# Reviewing a nanobody against a bacterial RNA-binding protein

The target was a bacterial RNA-binding protein, possibly a single domain of it.

Target sequence: MRVDLLLKRLCILKSRTLAREACDRGKVFLNDKPARGSATVRSGDTIRLELGPRTLEIKTLMIPQGAVAKKNAPDYYDVIRDEREELD

The binder was a 122-residue nanobody, numbered sequentially along its chain rather than by an antibody scheme.

Starting sequence: QVQLQESGGGLVQAGGSLRLSCAASGTDFSRTAVGWYRQAPGKEREFVATINRNGYTDYADSVKGRFTISRDNAKNTVYLQMNSLKPEDTAVYYCAVYEFSRSSSGGPKPYWGQGTQVTVSS

Folding the sequences together gives this model.
């Protein structure tokens, strides 16, 4: 599955357009390598997002076959780290 | 209610083989993706293998060429054939399934089995 679609389906980013833009700006890493929105994500892959003050790193468990409710989306991955810089 | 039962675990010498089974009730595996996962004591859960409803398979790099996932829709069962077993394959093995609910309450909810112990001695 494309990484930009996965980030949208798992409710990590609000839209596929935002996910693709984050990839294009070098803010999304698949197995520690910068990823285009079209990169293929597999089960067991690690995705890191550098979103302003937030760094989110997840490990995929399941690749969704369709839309996933927000309440169920966290069941599809493990959070490796979720760090936030404090802002004034 | 979805229920999953793993079987086929046990103690085996390095280089040996085991076949794990995951039988389901309360769901139709032909409409689901099914995966195998494992967890050793003090370690994070690790993805092992998956098979989608169309029969496409994927494997963790650590098991490629040694493990084979397969599906028997008539028996509502998924198998994991594990060959050339190594001590690092020692873990509790879980099957997991996710399916689309016919309810309007939300998208698919994953279900997990109870696990089966695999121990590979050197």
């Amino acid at each position: 599955m494309r990484v930009d679609l996965l980030l949208k389906r798992l409710c990590i980013l609000k839209s596929r357009t935002l996910a693709r833009e984050a990839c294009d700006r070098g803010k999304v890493f698949l197995n520690d390598k910068p990823a285009r929105g079209s990169a293929t994500v597999r089960s067991g892959d690690t995705i890191r997002l550098e979103l302003g003050p937030r760094t989110l790193e997840i490990k995929t468990l399941m690749i969704p076959q369709g839309a996933v409710a927000k309440k169920n989306a966290p069941d599809y991955y493990d959070v490796i780290r979720d760090e936030r810089e404090e802002l004034d | 209610q979805v229920q999953l039962q793993e079987s086929g675990g046990g103690l085996v010498q390095a280089g040996g083989s085991l076949r794990l089974s995951c039988a389901a009730s309360g769901t139709d595996f032909s409409r689901t993706a099914v995966g195998w996962y494992r967890q050793a004591p003090g370690k994070e859960r690790e993805f092992v293998a998956t098979i989608n409803r169309n029969g496409y398979t994927d494997y963790a790099d650590s098991v490629k060429g040694r493990f084979t996932i397969s599906r028997d829709n008539a028996k509502n069962t998924v198998y994991l054939q594990m060959n050339s077993l190594k001590p690092e394959d020692t873990a509790v093995y879980y099957c997991a399934v996710y399916e689309f609910s016919r309810s309007s309450s939300g998208g698919p909810k994953p279900y997990w089995g109870q696990g089966t112990q695999v121990t590979v001695s050197s």

The site combined the target's loop residues R42, S43, L61, M62 and Q65, helical N72, D75 and Y76, and D78 on a strand. At the start, binder D58 and D61 formed salt bridges with target R42, and binder R45 formed one with target D78. Framework residues Y37 and F47 rested on target L61 and S43, respectively, while CDR3 covered M62 and the helix.

All structures, and all verdicts on whether binding rose or fell, were computed rather than measured. Each candidate was made from the baseline, the best design so far, and replaced it only if predicted to bind better.

## 1. N52L/P110A

Binder N52, in CDR2, grazed target Q65, while P110, in CDR3, lay against target M62, D75 and Y76. Compared with the baseline, the variant was predicted to bind far worse. It could not be placed reliably on the target. Losing proline's ring may have loosened CDR3 in this background, but the two mutations could not be judged separately.

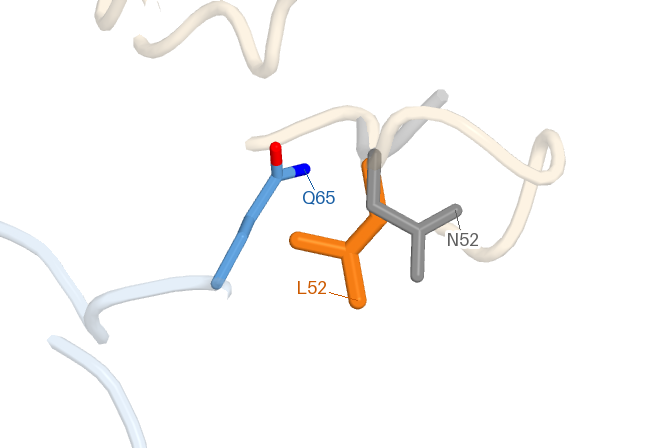
N52L near target Q65, with the variant laid onto the earlier pose and the old side chain gray, the new one orange and target residues blue. Here and below, any dashes link polar atoms that lie close in one sampled model; the discussion ignores those that don't recur across predictions.

## 2. T32V/D58Y/P108Y

Binder T32, in CDR1, had no consistent contact. D58, in CDR2, paired with target R42, and the backbone of P108, in CDR3, hydrogen-bonded to target N72 and Y76. The combination was likely a major setback. No dependable binding mode emerged. Removing a charge partner for the arginine and putting a bulky ring beside the helix were both plausible costs.

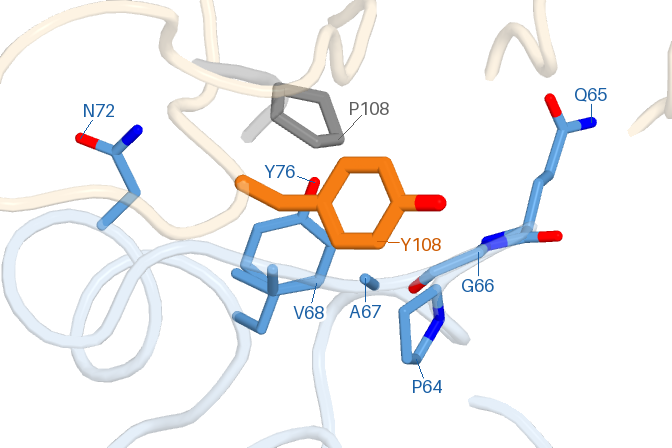
P108Y overlaid on the earlier pose, near target P64 through V68, N72 and Y76.

## 3. A33D/N52L/G106T

Binder A33, in CDR1, and N52 both brushed target Q65, and G106, in CDR3, brushed target A69. The prediction: a far better binder, which became the baseline.

D33 now rested on target M62, L52 on Q65 and T106 on A69. Elsewhere, binder E44 reached target I80, and binder Y98 moved its hydrogen bond from the backbone of target I63 to that of D75. Binder F100 lost its packing with target Q65, and P108 its bond to target N72. Fuller side chains probably filled gaps at the interface, though none could be credited alone. L52 had also appeared in candidate 1, so leucine there was not harmful in every setting.

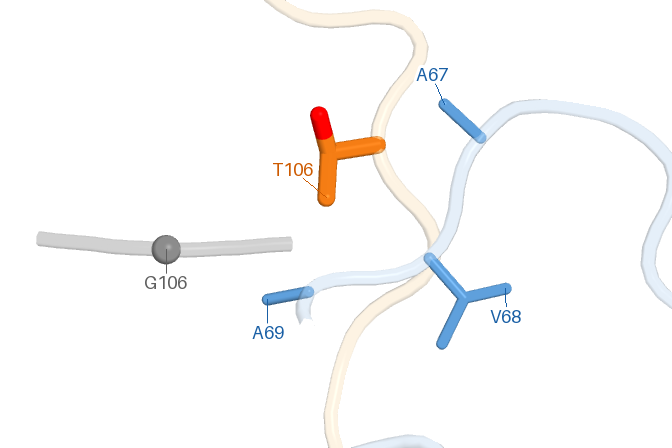
G106T beside target A67, V68 and A69, with the old binder laid onto the new pose.

## 4. G35D

Binder G35, at the end of CDR1, only just reached target M62. With aspartate there, the complex was expected to form far less readily. Its geometry became uncertain. A carboxylate probably had too little room, and too little access to water, beside the nonpolar methionine.

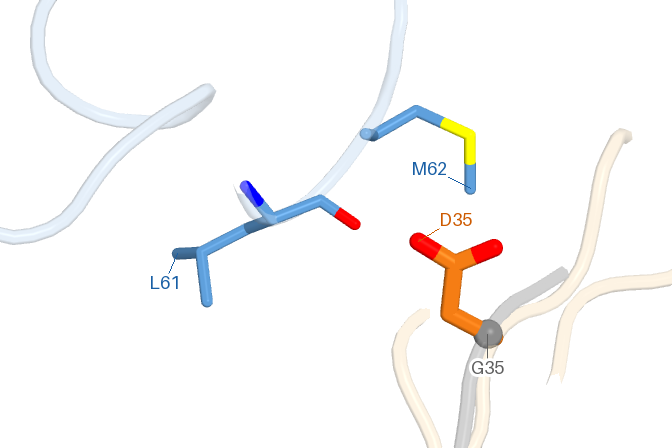
G35D overlaid on the earlier pose, near target L61 and M62.

## 5. F100T/P108D

In CDR3, binder F100 skimmed target Y76, and P108 hydrogen-bonded to the same residue through its backbone. Together, the mutations boosted predicted binding, and both were carried forward.

T100 had no lasting contact, and D108 only grazed target N72. Binder T106 also lost its packing on target A69, and G107 its bond to target N72. These contacts did not explain the gain, although the loop may have preferred fewer rings and more polar side chains.

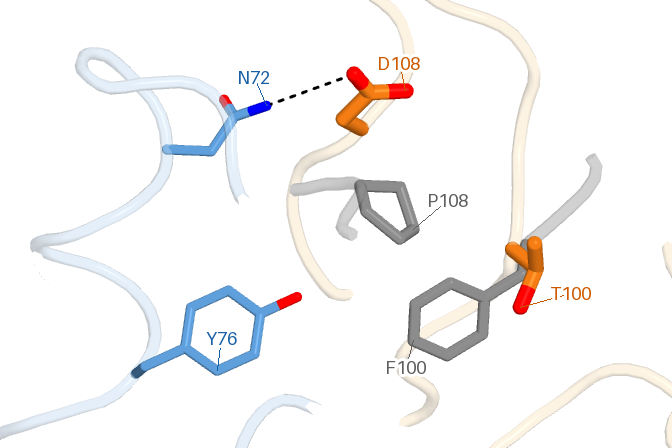
P108D and F100T, shown with target N72 and Y76.

## 6. P110K

Binder P110 now sat against target D75. The lysine variant was scored against the baseline, and its predicted binding was far worse. No trustworthy complex was obtained. Lysine might seem a natural partner for aspartate, but its long chain may not have fitted this close contact.

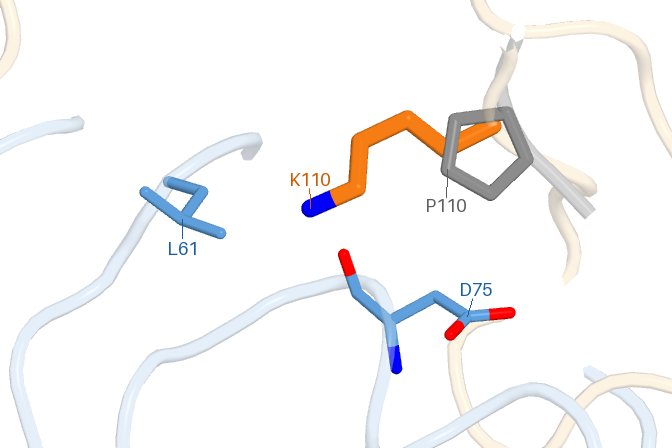
P110K overlaid on the earlier pose, near target L61 and D75.

## 7. V34K/Y56F/Y98F

Binder V34, in CDR1, lightly touched target M62, and Y56, in CDR2, had no regular partner. Y98, in CDR3, lay against target M62 and Y76 and hydrogen-bonded to the backbone of D75. This set was likely a setback.

K34 and F56 engaged the target no more than their predecessors, although binder T50 gained contact with target M62. F98 kept the ring's packing but lost the hydrogen bond. The missing hydroxyl was a plausible cause, as was lysine at a position that usually faces the nanobody's core.

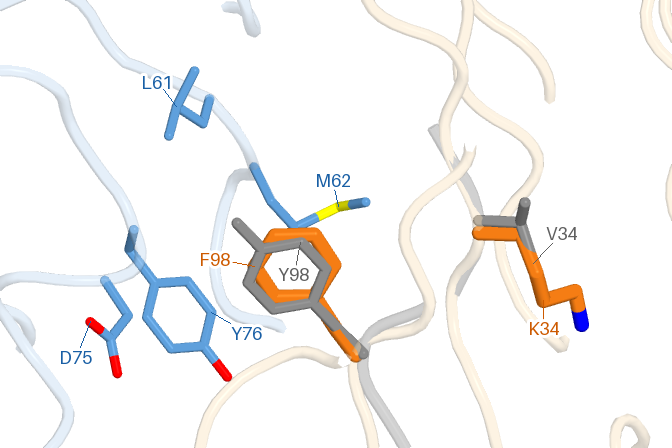
Y98F and V34K, shown with target L61, M62, D75 and Y76.

## 8. D33V/S104T

Binder D33 leaned on target M62, while S104, in CDR3, made no persistent contact. The modelled result: a far worse binder. Its position on the target was unresolved. Valine looked chemically suited to methionine, so aspartate may have had a role beyond packing, though the threonine could also have been responsible.

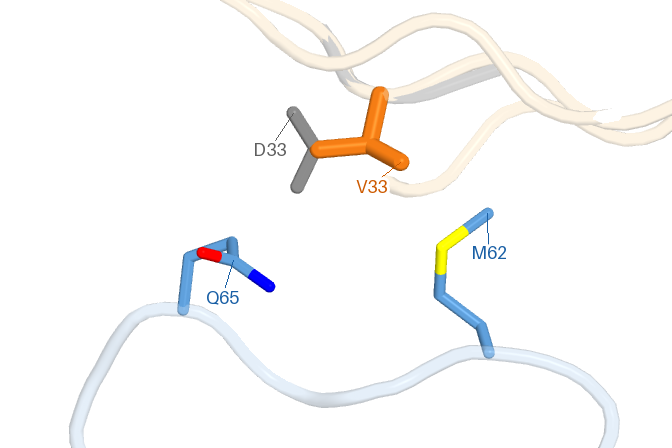
D33V overlaid on the earlier pose, near target M62 and Q65.

## 9. L52K/Y98F

Binder L52 rested on target Q65, and Y98 contacted target M62, Y76 and the backbone of D75. With both mutations, the complex was predicted to form far less readily. No convincing arrangement was found. Because F98 had still allowed a defined complex in candidate 7, suspicion fell on exchanging leucine's compact nonpolar surface for a flexible, charged chain.

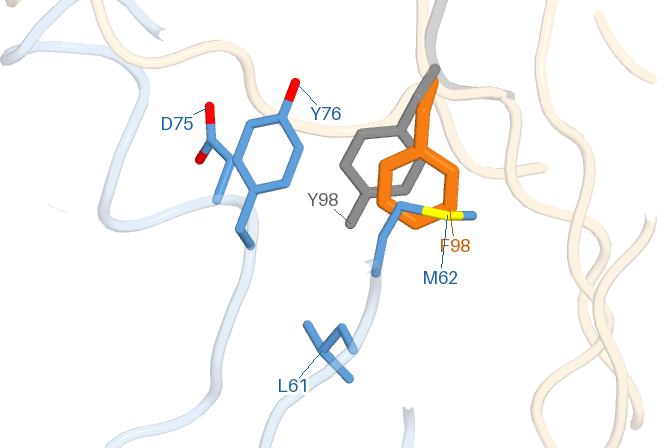
Y98F overlaid on the earlier pose, near target L61, M62, D75 and Y76.

## 10. Y56N

Binder Y56 had no stable contact with the target. Changing it to asparagine sharply reduced predicted binding. The binder no longer docked convincingly, which the contacts did not explain. The aromatic ring may have supported the shape of CDR2.

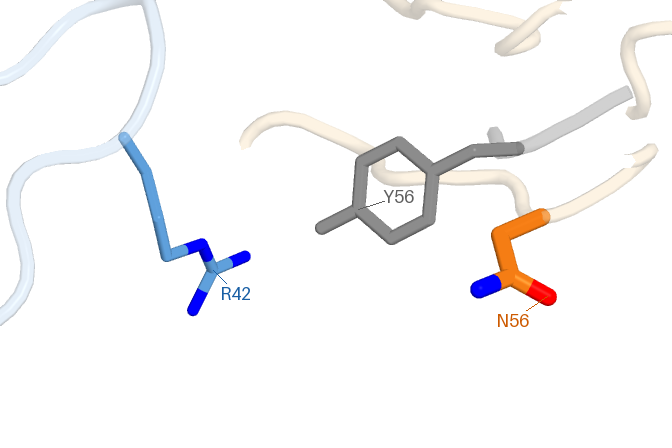
Y56N, shown with target R42.

## 11. P110A

Binder P110 still lay against target D75. Compared with the baseline, the alanine variant was predicted to bind better, and it became the new baseline.

A110 kept that contact and added a hydrogen bond from its own backbone to D75, while binder Y98 also came to rest on that residue. Proline lacks a backbone NH, so alanine probably supplied a donor without lysine's bulk. The same mutation had been part of candidate 1, suggesting that its value depended on the surrounding sequence.

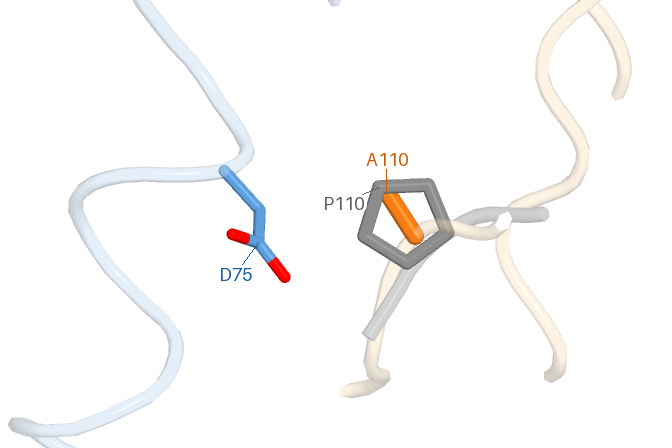
P110A, shown with target D75.

## 12. D33G/D108P/K109S

Binder D33 contacted target M62, the backbone of D108 now hydrogen-bonded to target Y76, and K109, in CDR3, brushed target N72 and D75. The three mutations were likely a severe setback. The model gave no credible placement. Glycine removed the side chain that met M62, and proline may have constrained the remodelled CDR3, but no single cause was isolated.

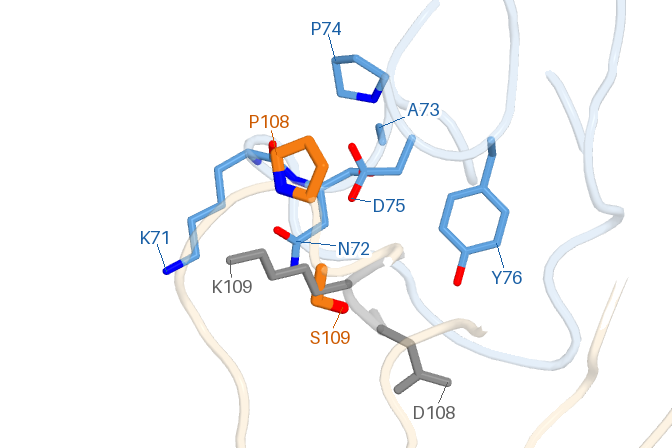
D108P and K109S overlaid on the earlier pose, beside target K71 through Y76.

## 13. Y98G/S105V

Binder Y98 lay against target M62, D75 and Y76 and bonded to the D75 backbone. S105, in CDR3, had no steady partner. The prediction: a much poorer binder. No well-defined complex remained. Deleting the ring probably left a hole in the middle of the interface, although valine may have contributed.

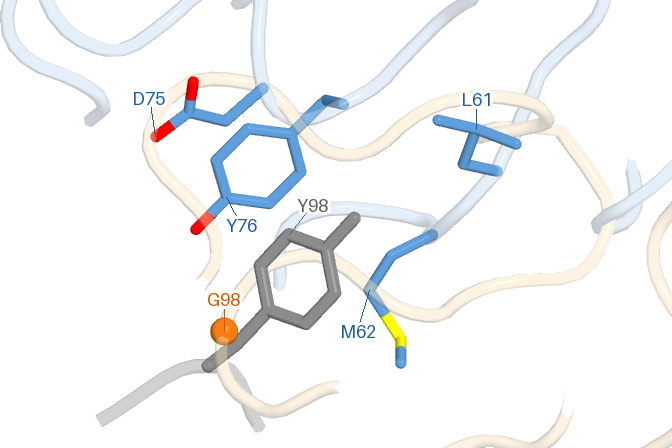
Y98G overlaid on the earlier pose, near target L61, M62, D75 and Y76.

## 14. T50W/G107W

Binder T50, in CDR2, grazed target M62, and the backbone of G107, in CDR3, was again bonded to target N72. With tryptophan at both positions, the complex was expected to form far less readily.

W50 nevertheless met target M62 and hydrogen-bonded to S43. W107 lay along target Q65, G66 and A67, forming a backbone-to-backbone bond with A67, but lost the bond to N72. The added contacts did not account for the decline. Accommodating the large rings may have strained the loops or pulled CDR3 from the helix.

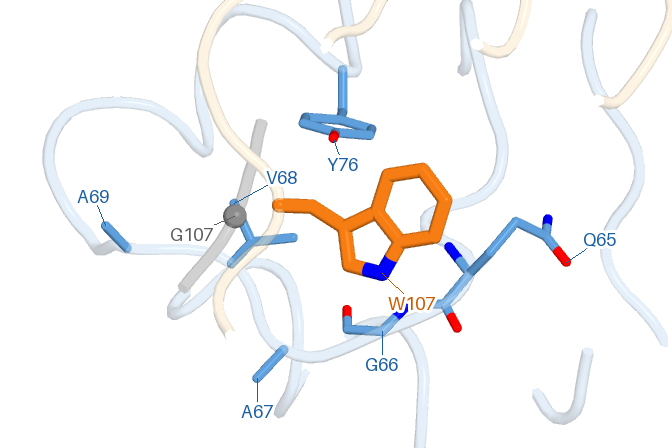
G107W, shown with target Q65 through A69 and Y76.

## 15. D58N/G107S

Binder D58 formed a salt bridge with target R42, and G107 bonded to target N72 through its backbone. This pair greatly reduced predicted binding. The orientation on the target became unreliable. Asparagine kept aspartate's size but not its charge, and serine may have disfavored a turn available to glycine. Either fitted the earlier results at these positions.

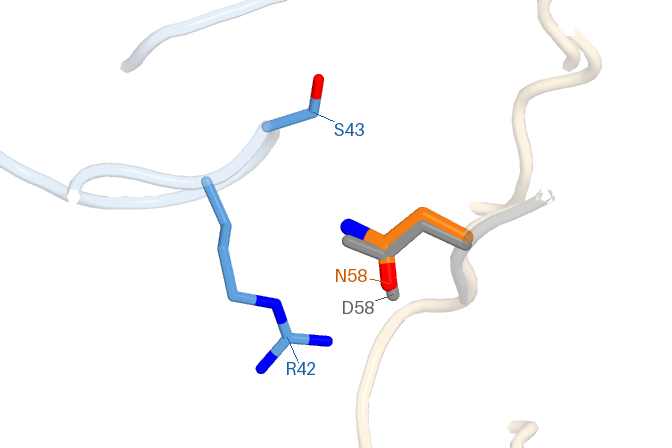
D58N overlaid on the earlier pose, near target R42 and S43.

## 16. T106L

Binder T106 made only glancing contact with target V68 and A69. The leucine variant was scored against the baseline, and its computed binding was far worse. It found no settled position. Despite the nonpolar neighbors, this spot may have suited only small residues such as threonine or the original glycine.

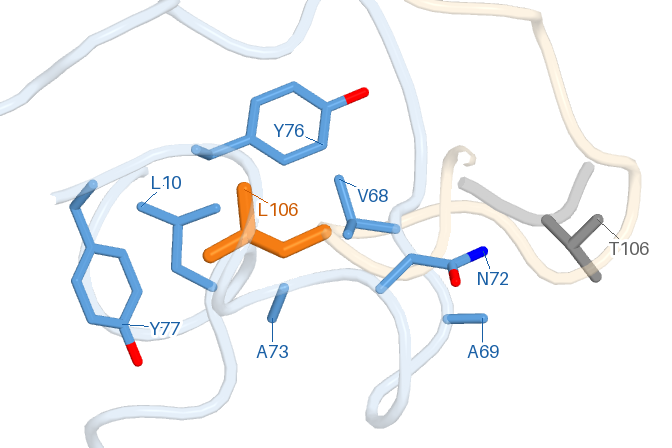
T106L overlaid on the earlier pose, near target V68, A69, N72 and Y76.

## 17. T100F

Binder T100 had no consistent target contact. Restoring the original phenylalanine was likely a large setback. The complex could not be modelled with confidence. Earlier baselines had accommodated this ring, so it may have conflicted specifically with a CDR3 carrying D108 and A110.

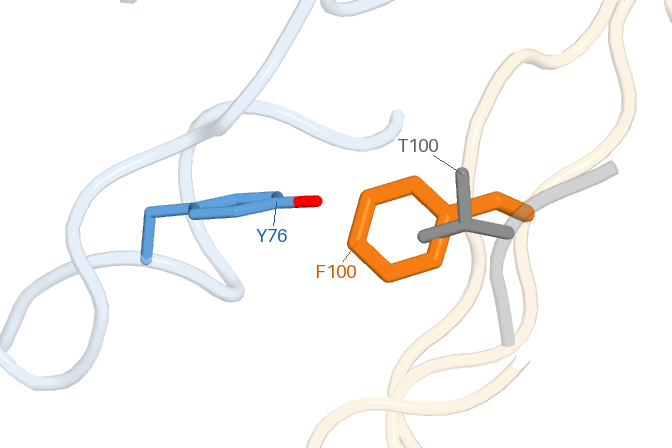
T100F overlaid on the earlier pose, near target Y76.

## 18. K109Y/A110P

Binder K109 skimmed target N72 and D75, while A110 both touched D75 and bonded to it through its backbone. The computed verdict: a far worse binder. No secure binding mode was found. Proline removed the backbone donor, but earlier baselines had docked with it, so replacing the lysine near acidic D75 probably mattered too.

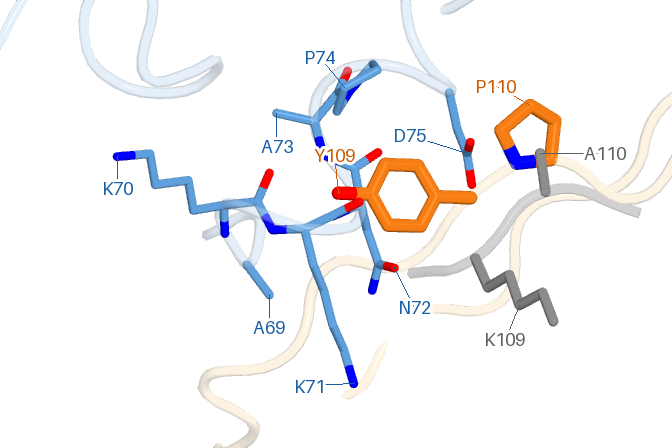
A110P and K109Y overlaid on the earlier pose, beside target A69 through D75.

## What the target wanted

The best design was candidate 11, carrying A33D/N52L/F100T/G106T/P108D/P110A. It had a confidently modelled interface and was predicted to bind far better than the start.

Final sequence: QVQLQESGGGLVQAGGSLRLSCAASGTDFSRTDVGWYRQAPGKEREFVATILRNGYTDYADSVKGRFTISRDNAKNTVYLQMNSLKPEDTAVYYCAVYETSRSSSTGDKAYWGQGTQVTVSS

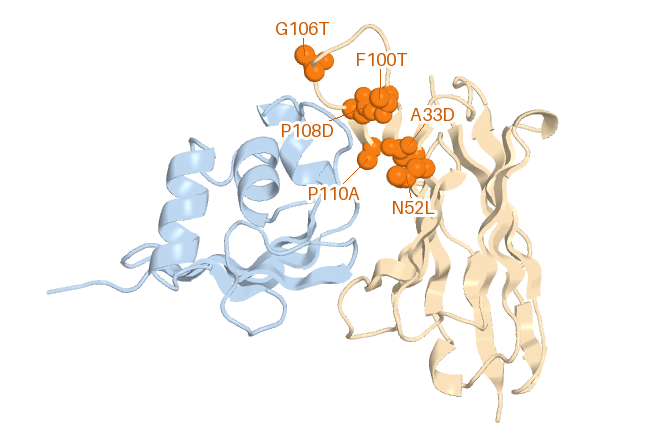
The whole final complex, with the target pale blue, the binder pale orange and side chains that differ from the start as orange spheres.

The predictions favored matched charges around the site: binder D58 and D61 against target R42, R45 against target D78, and E44 against target K59. Binder Y59 added a backbone bond to R42, while Y37 and F47 covered target L61 and S43/G44, respectively. Of these binder positions, only 58 was varied, and never alone.

In the center, the models favored tyrosine at binder 98, with its ring against target M62 and Y76 and its hydroxyl available to the D75 backbone. Aspartate at 33 and leucine at 52 met target M62 and Q65, though their individual contributions were not isolated. Along the helix, binder G107, D108 and A110 bonded through their backbones to target N72, Y76 and D75, respectively. That arrangement appeared to need compact side chains, including threonine at 100 and 106.

The predictions argued against aspartate at binder 35, asparagine at 56, leucine at 106, lysine at 110 and, in the final loop, phenylalanine at 100. They also disfavored paired tryptophans at 50 and 107, despite the extra contacts. Positions 56 and 100 proved sensitive without steadily touching the target, suggesting that loop shape mattered alongside the contacts themselves.